Target, the dihydrolipoamide acetyltransferase component of the pyruvate dehydrogenase complex from Nostocales (possibly a single domain of it): MSRPFKIEIAESEEELKKRLQTANLGNQKEKLIMLWWIKSGQVKEQQEIGKRLAKDTSTVTRWLQKYRTGGLHELLEMKKALLCKTQNS

Starting design, an 89-residue minibinder: SNSKIKFSPEEIEALSKLPIKKLIKKDENGNYSIKFDDDMPDSVKDFFKKLKEKDPDKYKKIIEKLYELYEKNPPKAKTYLITVIIILQ

Predicted complex (target, then binder):
């Protein structure tokens, strides 16, 4: 369980791209990019994700743990997004 | 197309180091455009050339947002660029 890619990404590549189109809060884009790279098989280690996104590996680890425990809802902080009432974007 | 950005280490390095402020010019009508640099990978140049031809209005909006983000928060500019490449390529 110590390997970074024993995580299943439930969403398809296309679903992740669709969500990227509407992601406009905090680190939502980076989090979705991370999942897209994992799903598409482009990255094999959390360290590489951190390097690509200029994020500490510990930050990437925390993001993946949130995804593992609560899916996109927890990872993207969906309750904050709903409260924030996104603009006509 | 065979010139798609694949996020190789070379492409990631290039995207991280793009001198966006120096590459983006404002013309006499207030429109932003990119002046391509010899150091820019052909795949990145080709992405912008294709986007400009295919959807000039979207190209203008993306370039303007890249410029604004670069001034406010360069890491966010990089994230936005990666996002649009994933979505639009």
């Amino acid at each position: 369980m110590s390997r970074p890619f024993k995580i299943e990404i439930a969403e398809s590549e296309e679903e992740l791209k669709k969500r990227l189109q509407t992601a406009n809060l905090g680190n939502q884009k980076e989090k979705l990019i991370m999942l897209w790279w994992i799903k598409s098989g482009q990255v094999k280690e959390q360290q590489e994700i951190g390097k690509r996104l200029a994020k500490d590996t510990s930050t990437v680890t925390r993001w993946l743990q949130k995804y593992r425990t609560g899916g996109l809802h927890e990872l993207l902080e969906m309750k904050k997004a709903l409260l924030c009432k996104t603009q006509n974007s | 197309s065979n010139s798609k950005i694949k996020f190789s280490p070379e492409e990631i390095e290039a995207l991280s180091k793009l001198p966006i402020k120096k590459l983006i010019k404002k013309d006499e009508n207030g429109n932003y455009s990119i002046k391509f640099d010899d150091d820019m990978p052909d795949s990145v140049k080709d992405f912008f050339k294709k986007l400009k031809e295919k959807d000039p209005d979207k190209y203008k909006k993306i370039i303007e947002k890249l410029y604004e983000l670069y001034e406010k928060n360069p890491p966010k500019a990089k994230t936005y660029l990666i996002t649009v490449i994933i979505i639009l390529q």

The site was mostly helical, with target L20, I33, W36 and W37 offering hydrophobic surface among polar and charged neighbors. On the binder's fourth helix, T79 met target K29 and E30, I82 met target I33, and T83, I86 and I87 gathered around target L20. Binder F7, I12 and K78 reached target R52, with F7 also resting on target W37.

All structures and outcomes here came from prediction, and none was measured in a lab. Each design was made from, and compared with, the working design, meaning the best so far. Its mutations were dropped unless it improved on that design.

The first design was T83Y+I87W, on neighboring turns of the fourth helix. Both original residues touched target L20, and I87 also touched target Q21. The pair was computed to be strongly unfavorable. The binder could no longer be placed reliably, perhaps because the aromatic rings needed more room than the helix had against the target.

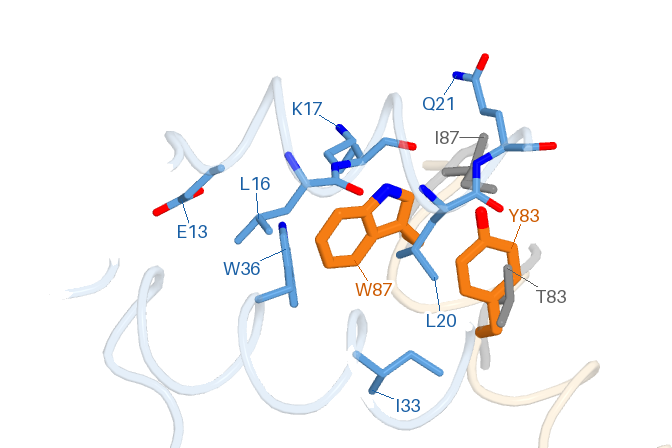
T83Y+I87W overlaid on the working design's pose near target K17, L20, Q21 and I33, with old side chains in gray, new ones in orange and target residues in blue. Only one of the repeated predictions is pictured each time, with dashes for its possible hydrogen bonds; only those that persist from model to model count as bonds in the text.

K76M replaced a fourth-helix lysine that had no consistent contact with the target. This was computed to be highly unfavorable. Methionine found no lasting partner either, and binder F7 came off target W37. The local contacts did not explain so large an effect.

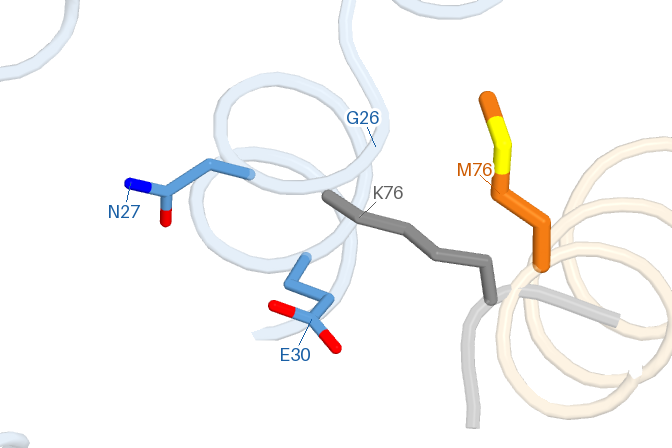
K76M beside target G26, N27 and E30.

Y80Q changed another fourth-helix residue without a regular target partner, and it came out unfavorable in the computation. The glutamine hydrogen-bonded to target K29. Binder K4 gained a salt bridge with target E13, and binder K6 and P9 met target Q42 and E48, respectively, but F7 lost target W37. The added contacts may have been worth less than the tyrosine ring or the aromatic packing they replaced.

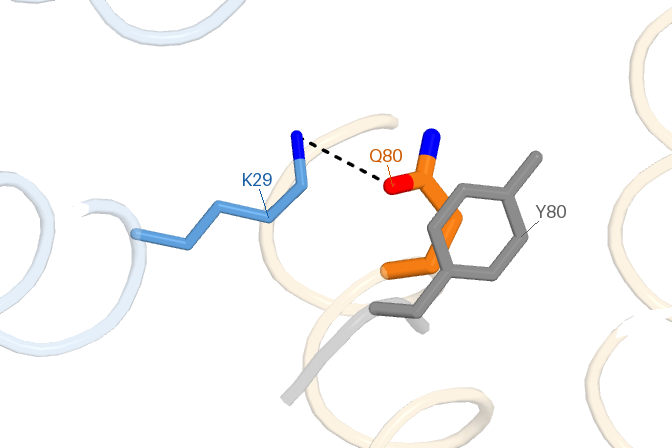
Y80Q and target K29.

In the first helix, I12A shortened a side chain that lay against target R52. The computed effect was unfavorable. Alanine still touched the arginine, but a methyl group probably covered less of its long aliphatic stem than isoleucine had.

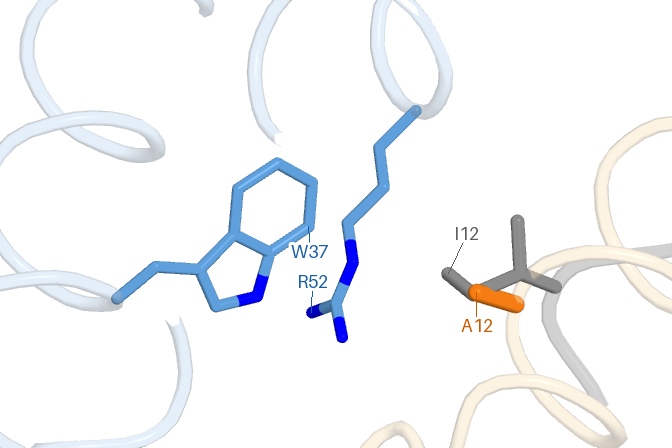
I12A near target W37 and R52.

I87W was then made alone, replacing the isoleucine that rested on target L20 and Q21. It was computed to be very unfavorable, and no dependable pose emerged. Tryptophan here was thus enough to disrupt the modelled complex without T83Y, plausibly because its rigid ring did not fit.

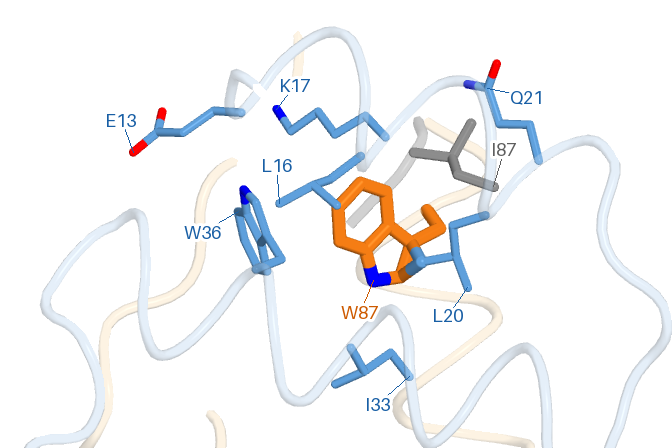
I87W among target K17, L20, Q21 and their neighbors.

F7S removed the ring from a loop residue that lay on target W37 and made a backbone hydrogen bond to target R52. The computation rated it strongly unfavorable. The binder moved, and serine kept neither contact, bonding through backbone to target Q42 instead. In this arrangement the ring probably helped hold the loop in place, a job a small polar residue could not do.

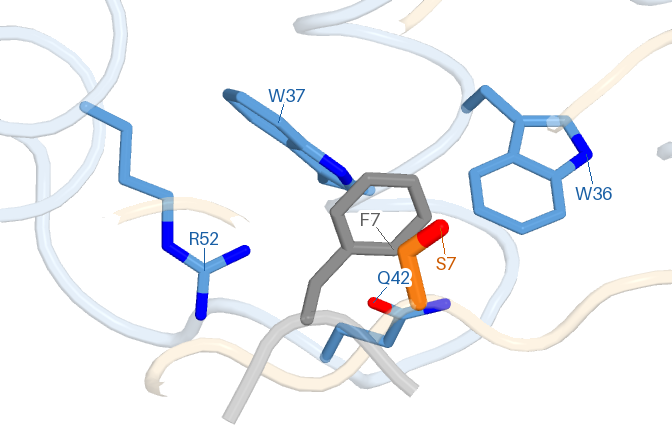
F7S with target W36, W37, Q42 and R52.

I12G+K76Q paired a change at the isoleucine on target R52 with one at the uncommitted fourth-helix lysine. Together they were computed to be unfavorable. The pose changed, glycine only grazed target R52, glutamine had no stable partner, and binder K6 settled on target Q42. Lost side-chain surface at position 12 would agree with I12A, and glycine also tends to weaken helices, but the two mutations could not be separated.

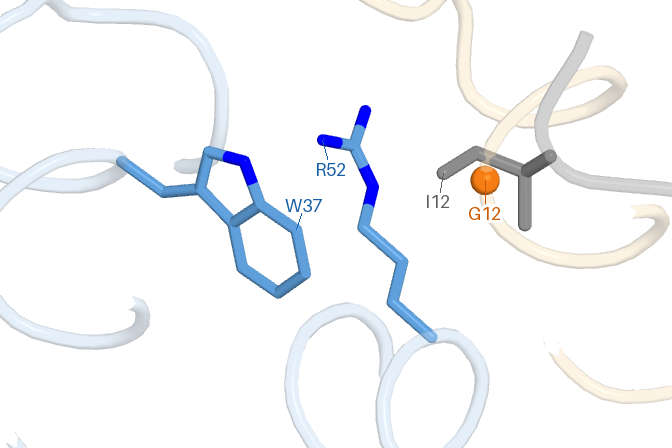
The I12G mutation near target W37 and R52.

T83E put a longer, charged residue in place of the threonine touching target L20. The result was unfavorable by computation. Glutamate kept that contact and formed a salt bridge with target K29, but the binder shifted, taking F7 off target W37 and T79 off target K29. Fitting a larger side chain here seemed to cost more than the charge pair returned.

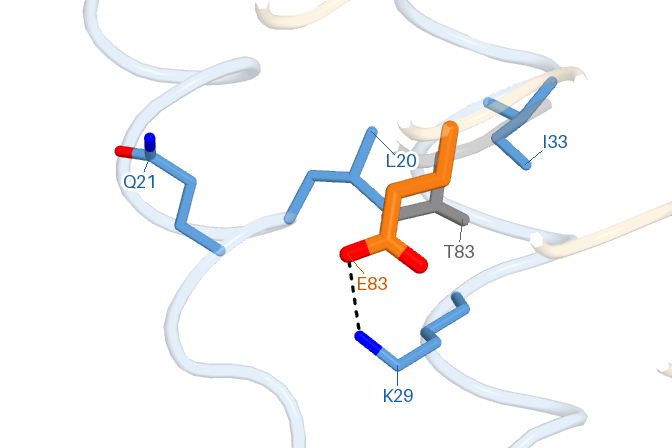
T83E with target L20, Q21, K29 and I33.

K6L altered a loop lysine that only brushed target Q42. It was computed to be unfavorable. Leucine came no closer, so its hydrophobic surface probably went unused. As with Y80Q, binder K4 paired with target E13 and binder P9 met target E48, while F7 left target W37.

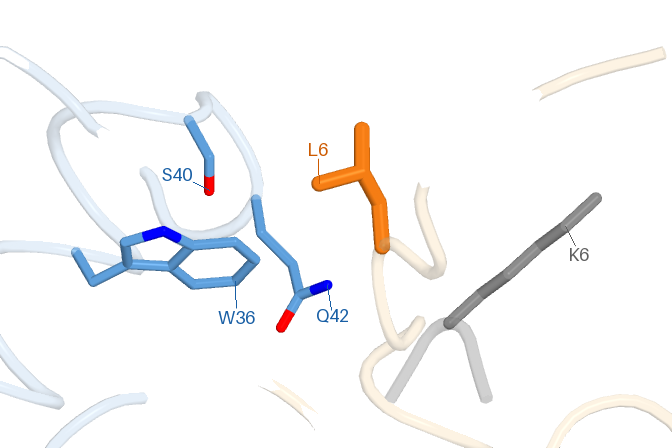
K6L near target W36, S40 and Q42.

F7M+I86R changed both parts of the interface. F7 had contacted target W37 and R52, while I86 sat among target K17, L20, I33 and W36. The computed outcome was severely unfavorable, with no trustworthy placement of the binder. An arginine in that largely hydrophobic pocket, next to a lysine, was a likely cause, although the loss of the F7 ring may also have contributed.

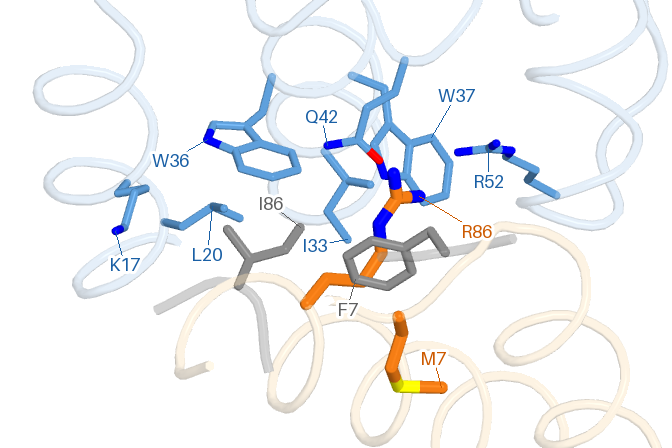
F7M+I86R overlaid on the working design's pose, with target K17, L20, I33, W36, W37 and R52.

F7L+I87L put leucine in place of both the phenylalanine at target W37 and R52 and the isoleucine on target L20 and Q21. This combination was computed to be unfavorable. L7 preserved the backbone bond to target R52 but not the packing on target W37. L87 kept its predecessor's partners and added target K17, and binder P9 touched target E48. Keeping both positions hydrophobic was apparently insufficient without their original shapes.

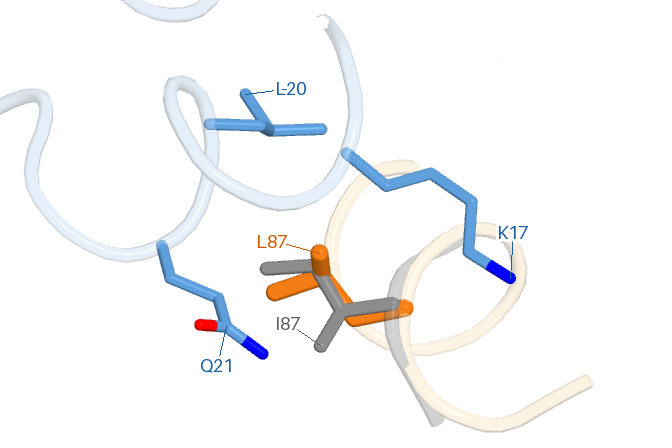
The I87L mutation with target K17, L20 and Q21.

I12V+K78Q involved two residues that both met target R52, I12 through packing and K78 through a hydrogen bond to its backbone. The computation found the pair highly unfavorable. Valine stayed on the arginine, but glutamine held no contact and the binder moved. Since the more drastic I12A had cost less, suspicion fell on the lost K78 bond, though K78Q was never tested alone.

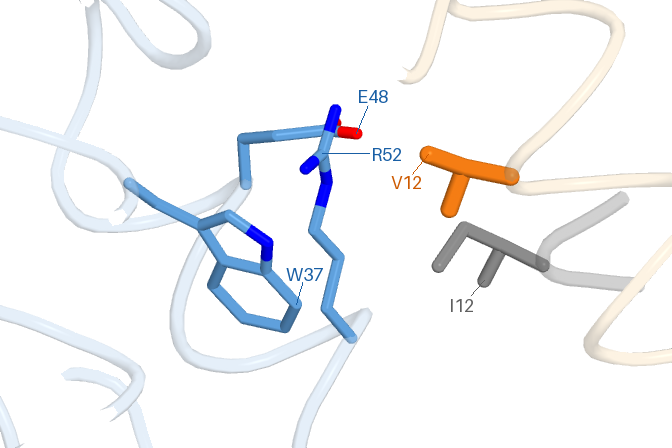
The I12V mutation near target W37, E48 and R52.

I87L on its own exchanged the isoleucine on target L20 and Q21 for its isomer. It was computed to be strongly unfavorable. Leucine again touched target K17, L20 and Q21, yet the distant binder F7 lost both target W37 and R52. Different branching may have altered how the helix sat. The contacts left it unclear why this did more harm than F7L+I87L.

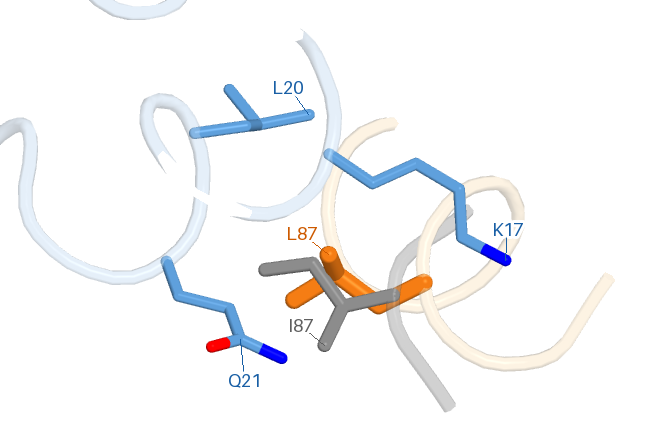
I87L against target K17, L20 and Q21.

I87N offered target L20 and Q21 a polar residue of about the isoleucine's size. The computed effect was very unfavorable, and the binder's position became uncertain. An amide is a poor partner for a leucine side chain. Taken with the tryptophan and leucine results, this suggested that position 87 needed both hydrophobicity and a particular shape.

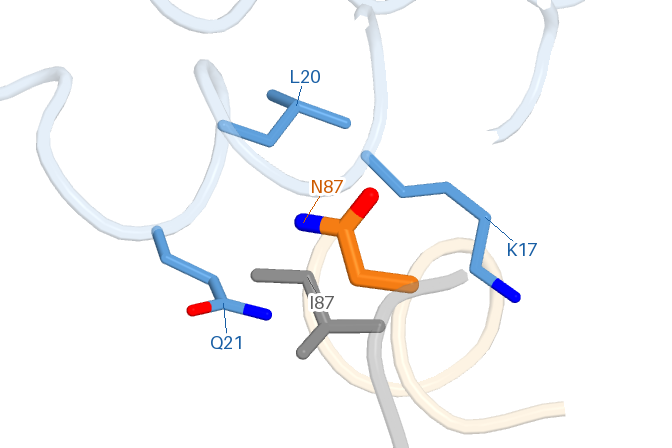
I87N overlaid on the working design's pose, with target K17, L20 and Q21.

I12W+K76S enlarged the residue on target R52 and shortened the lysine that lacked a partner. The pair was computed to be roughly neutral, and the working design stayed as it was. In a shifted pose, tryptophan lay on target W37 and R52 and hydrogen-bonded to target Q42, while serine made no lasting contact. Binder F7 lost target W37 and R52, so W12 may simply have taken over its role. The result also showed that lysine at 76 was not indispensable, despite K76M.

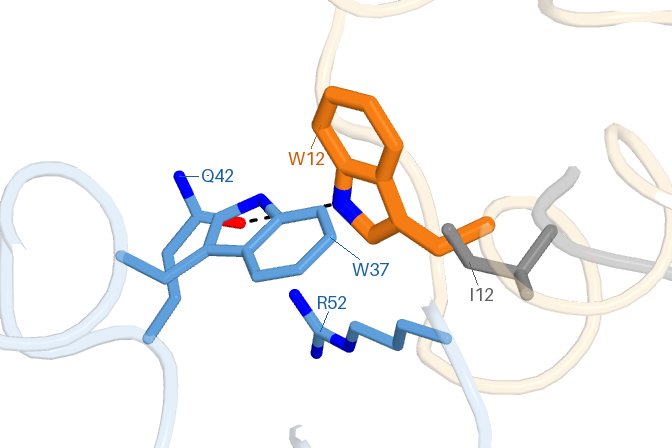
The I12W mutation with target W37, Q42 and R52.

T83W swapped the threonine on target L20 for the largest side chain. It was computed to be highly unfavorable, and the binder found no reliable position. Like the tyrosine and glutamate designs, this pointed to limited room at position 83.

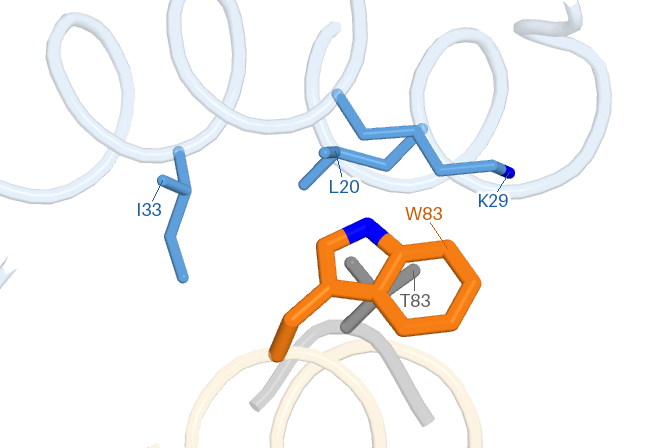
T83W near target L20, K29 and I33.

I12M+T79I changed the isoleucine on target R52 and a threonine that touched target K29 and E30, with a hydrogen bond to the latter. It was computed to be favorable, and both mutations entered the working design. Methionine reached target W37 as well as R52, and binder F7 added target Q42. I79 gave up the hydrogen bond but still lay against target K29 and E30. Broader nonpolar packing was a plausible reason, though neither mutation could be credited individually.

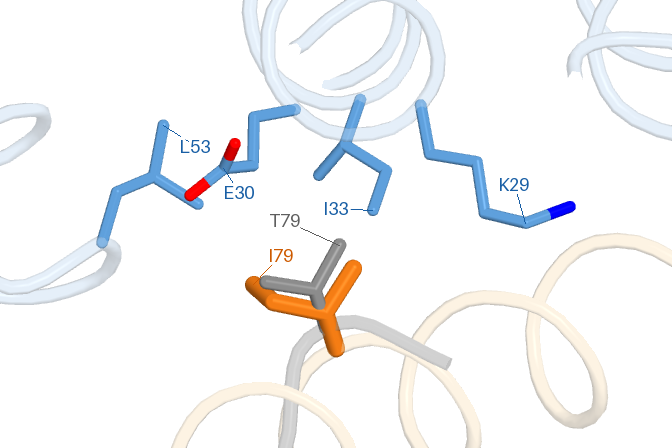
The T79I mutation with target K29, E30, I33 and L53.

T83S trimmed a methyl group from the threonine on target L20. The computation rated it favorable, and it was carried forward. Serine kept that contact while the binder moved. Binder M12 gained target Q42 and binder S16 met target R52, whereas F7 left target W37, Q42 and R52, and binder E13 came near the like-charged target E48. The smaller residue may have let the helix settle more comfortably, with the first helix taking over from the loop.

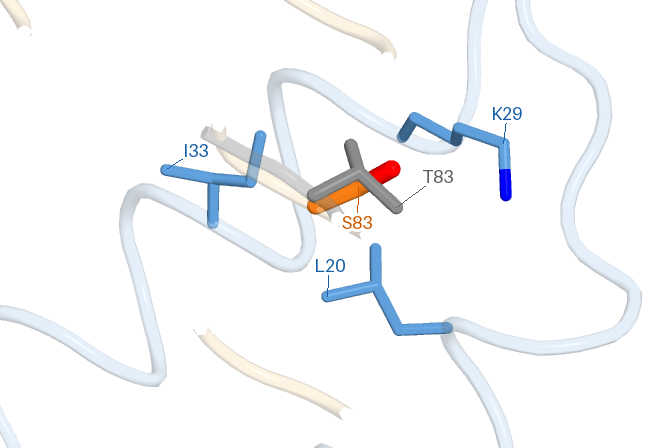
T83S with target L20, K29 and I33.

I82Y put an aromatic ring in place of the fourth-helix isoleucine on target I33. It was computed to be unfavorable. Tyrosine touched target I33, W37 and L53 and hydrogen-bonded to the backbone of target R52. Binder I79 regained target K29, but M12 lost target Q42. The ring may have crowded the first helix, although the contacts gave no clear explanation.

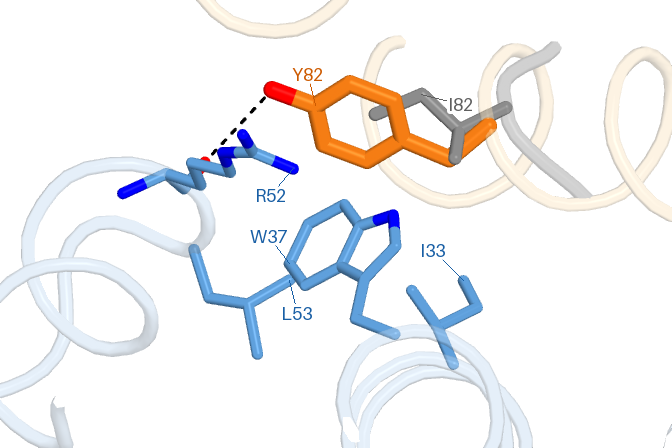
I82Y among target I33, W37, R52 and L53.

The best design overall carried I12M+T79I+T83S. It was computed to be far more favorable than the start, with a confidently predicted interface.

Final design: SNSKIKFSPEEMEALSKLPIKKLIKKDENGNYSIKFDDDMPDSVKDFFKKLKEKDPDKYKKIIEKLYELYEKNPPKAKIYLISVIIILQ

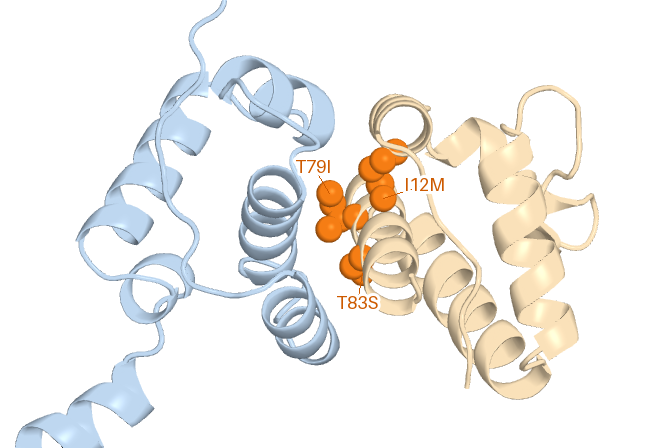
The whole final complex, with the target in pale blue, the binder in pale orange and the side chains that differ from the start as orange spheres.

For this target, the predictions favored a closely fitted fourth helix, with binder I82, I86 and I87 covering the hydrophobic patch of target L20, I33 and W36. Position 87 preferred isoleucine to every alternative tried, and position 83 did best with a small serine. In the final pose, binder L69, K76, I79 and Y80 also gathered around target L25. At the other part of the site, the predictions favored a long hydrophobic residue at binder position 12 reaching target W37, with M12 and I79 supported only as a pair. Binder F7 and K78 appeared important in the starting pose, but neither held a steady contact in the final one. The changes to avoid were bulk at 82, 83 or 87, a polar residue at 87, a very small one at 12 and probably a charge at 86. Extra hydrogen bonds and salt bridges did not by themselves make a design more favorable in the predictions.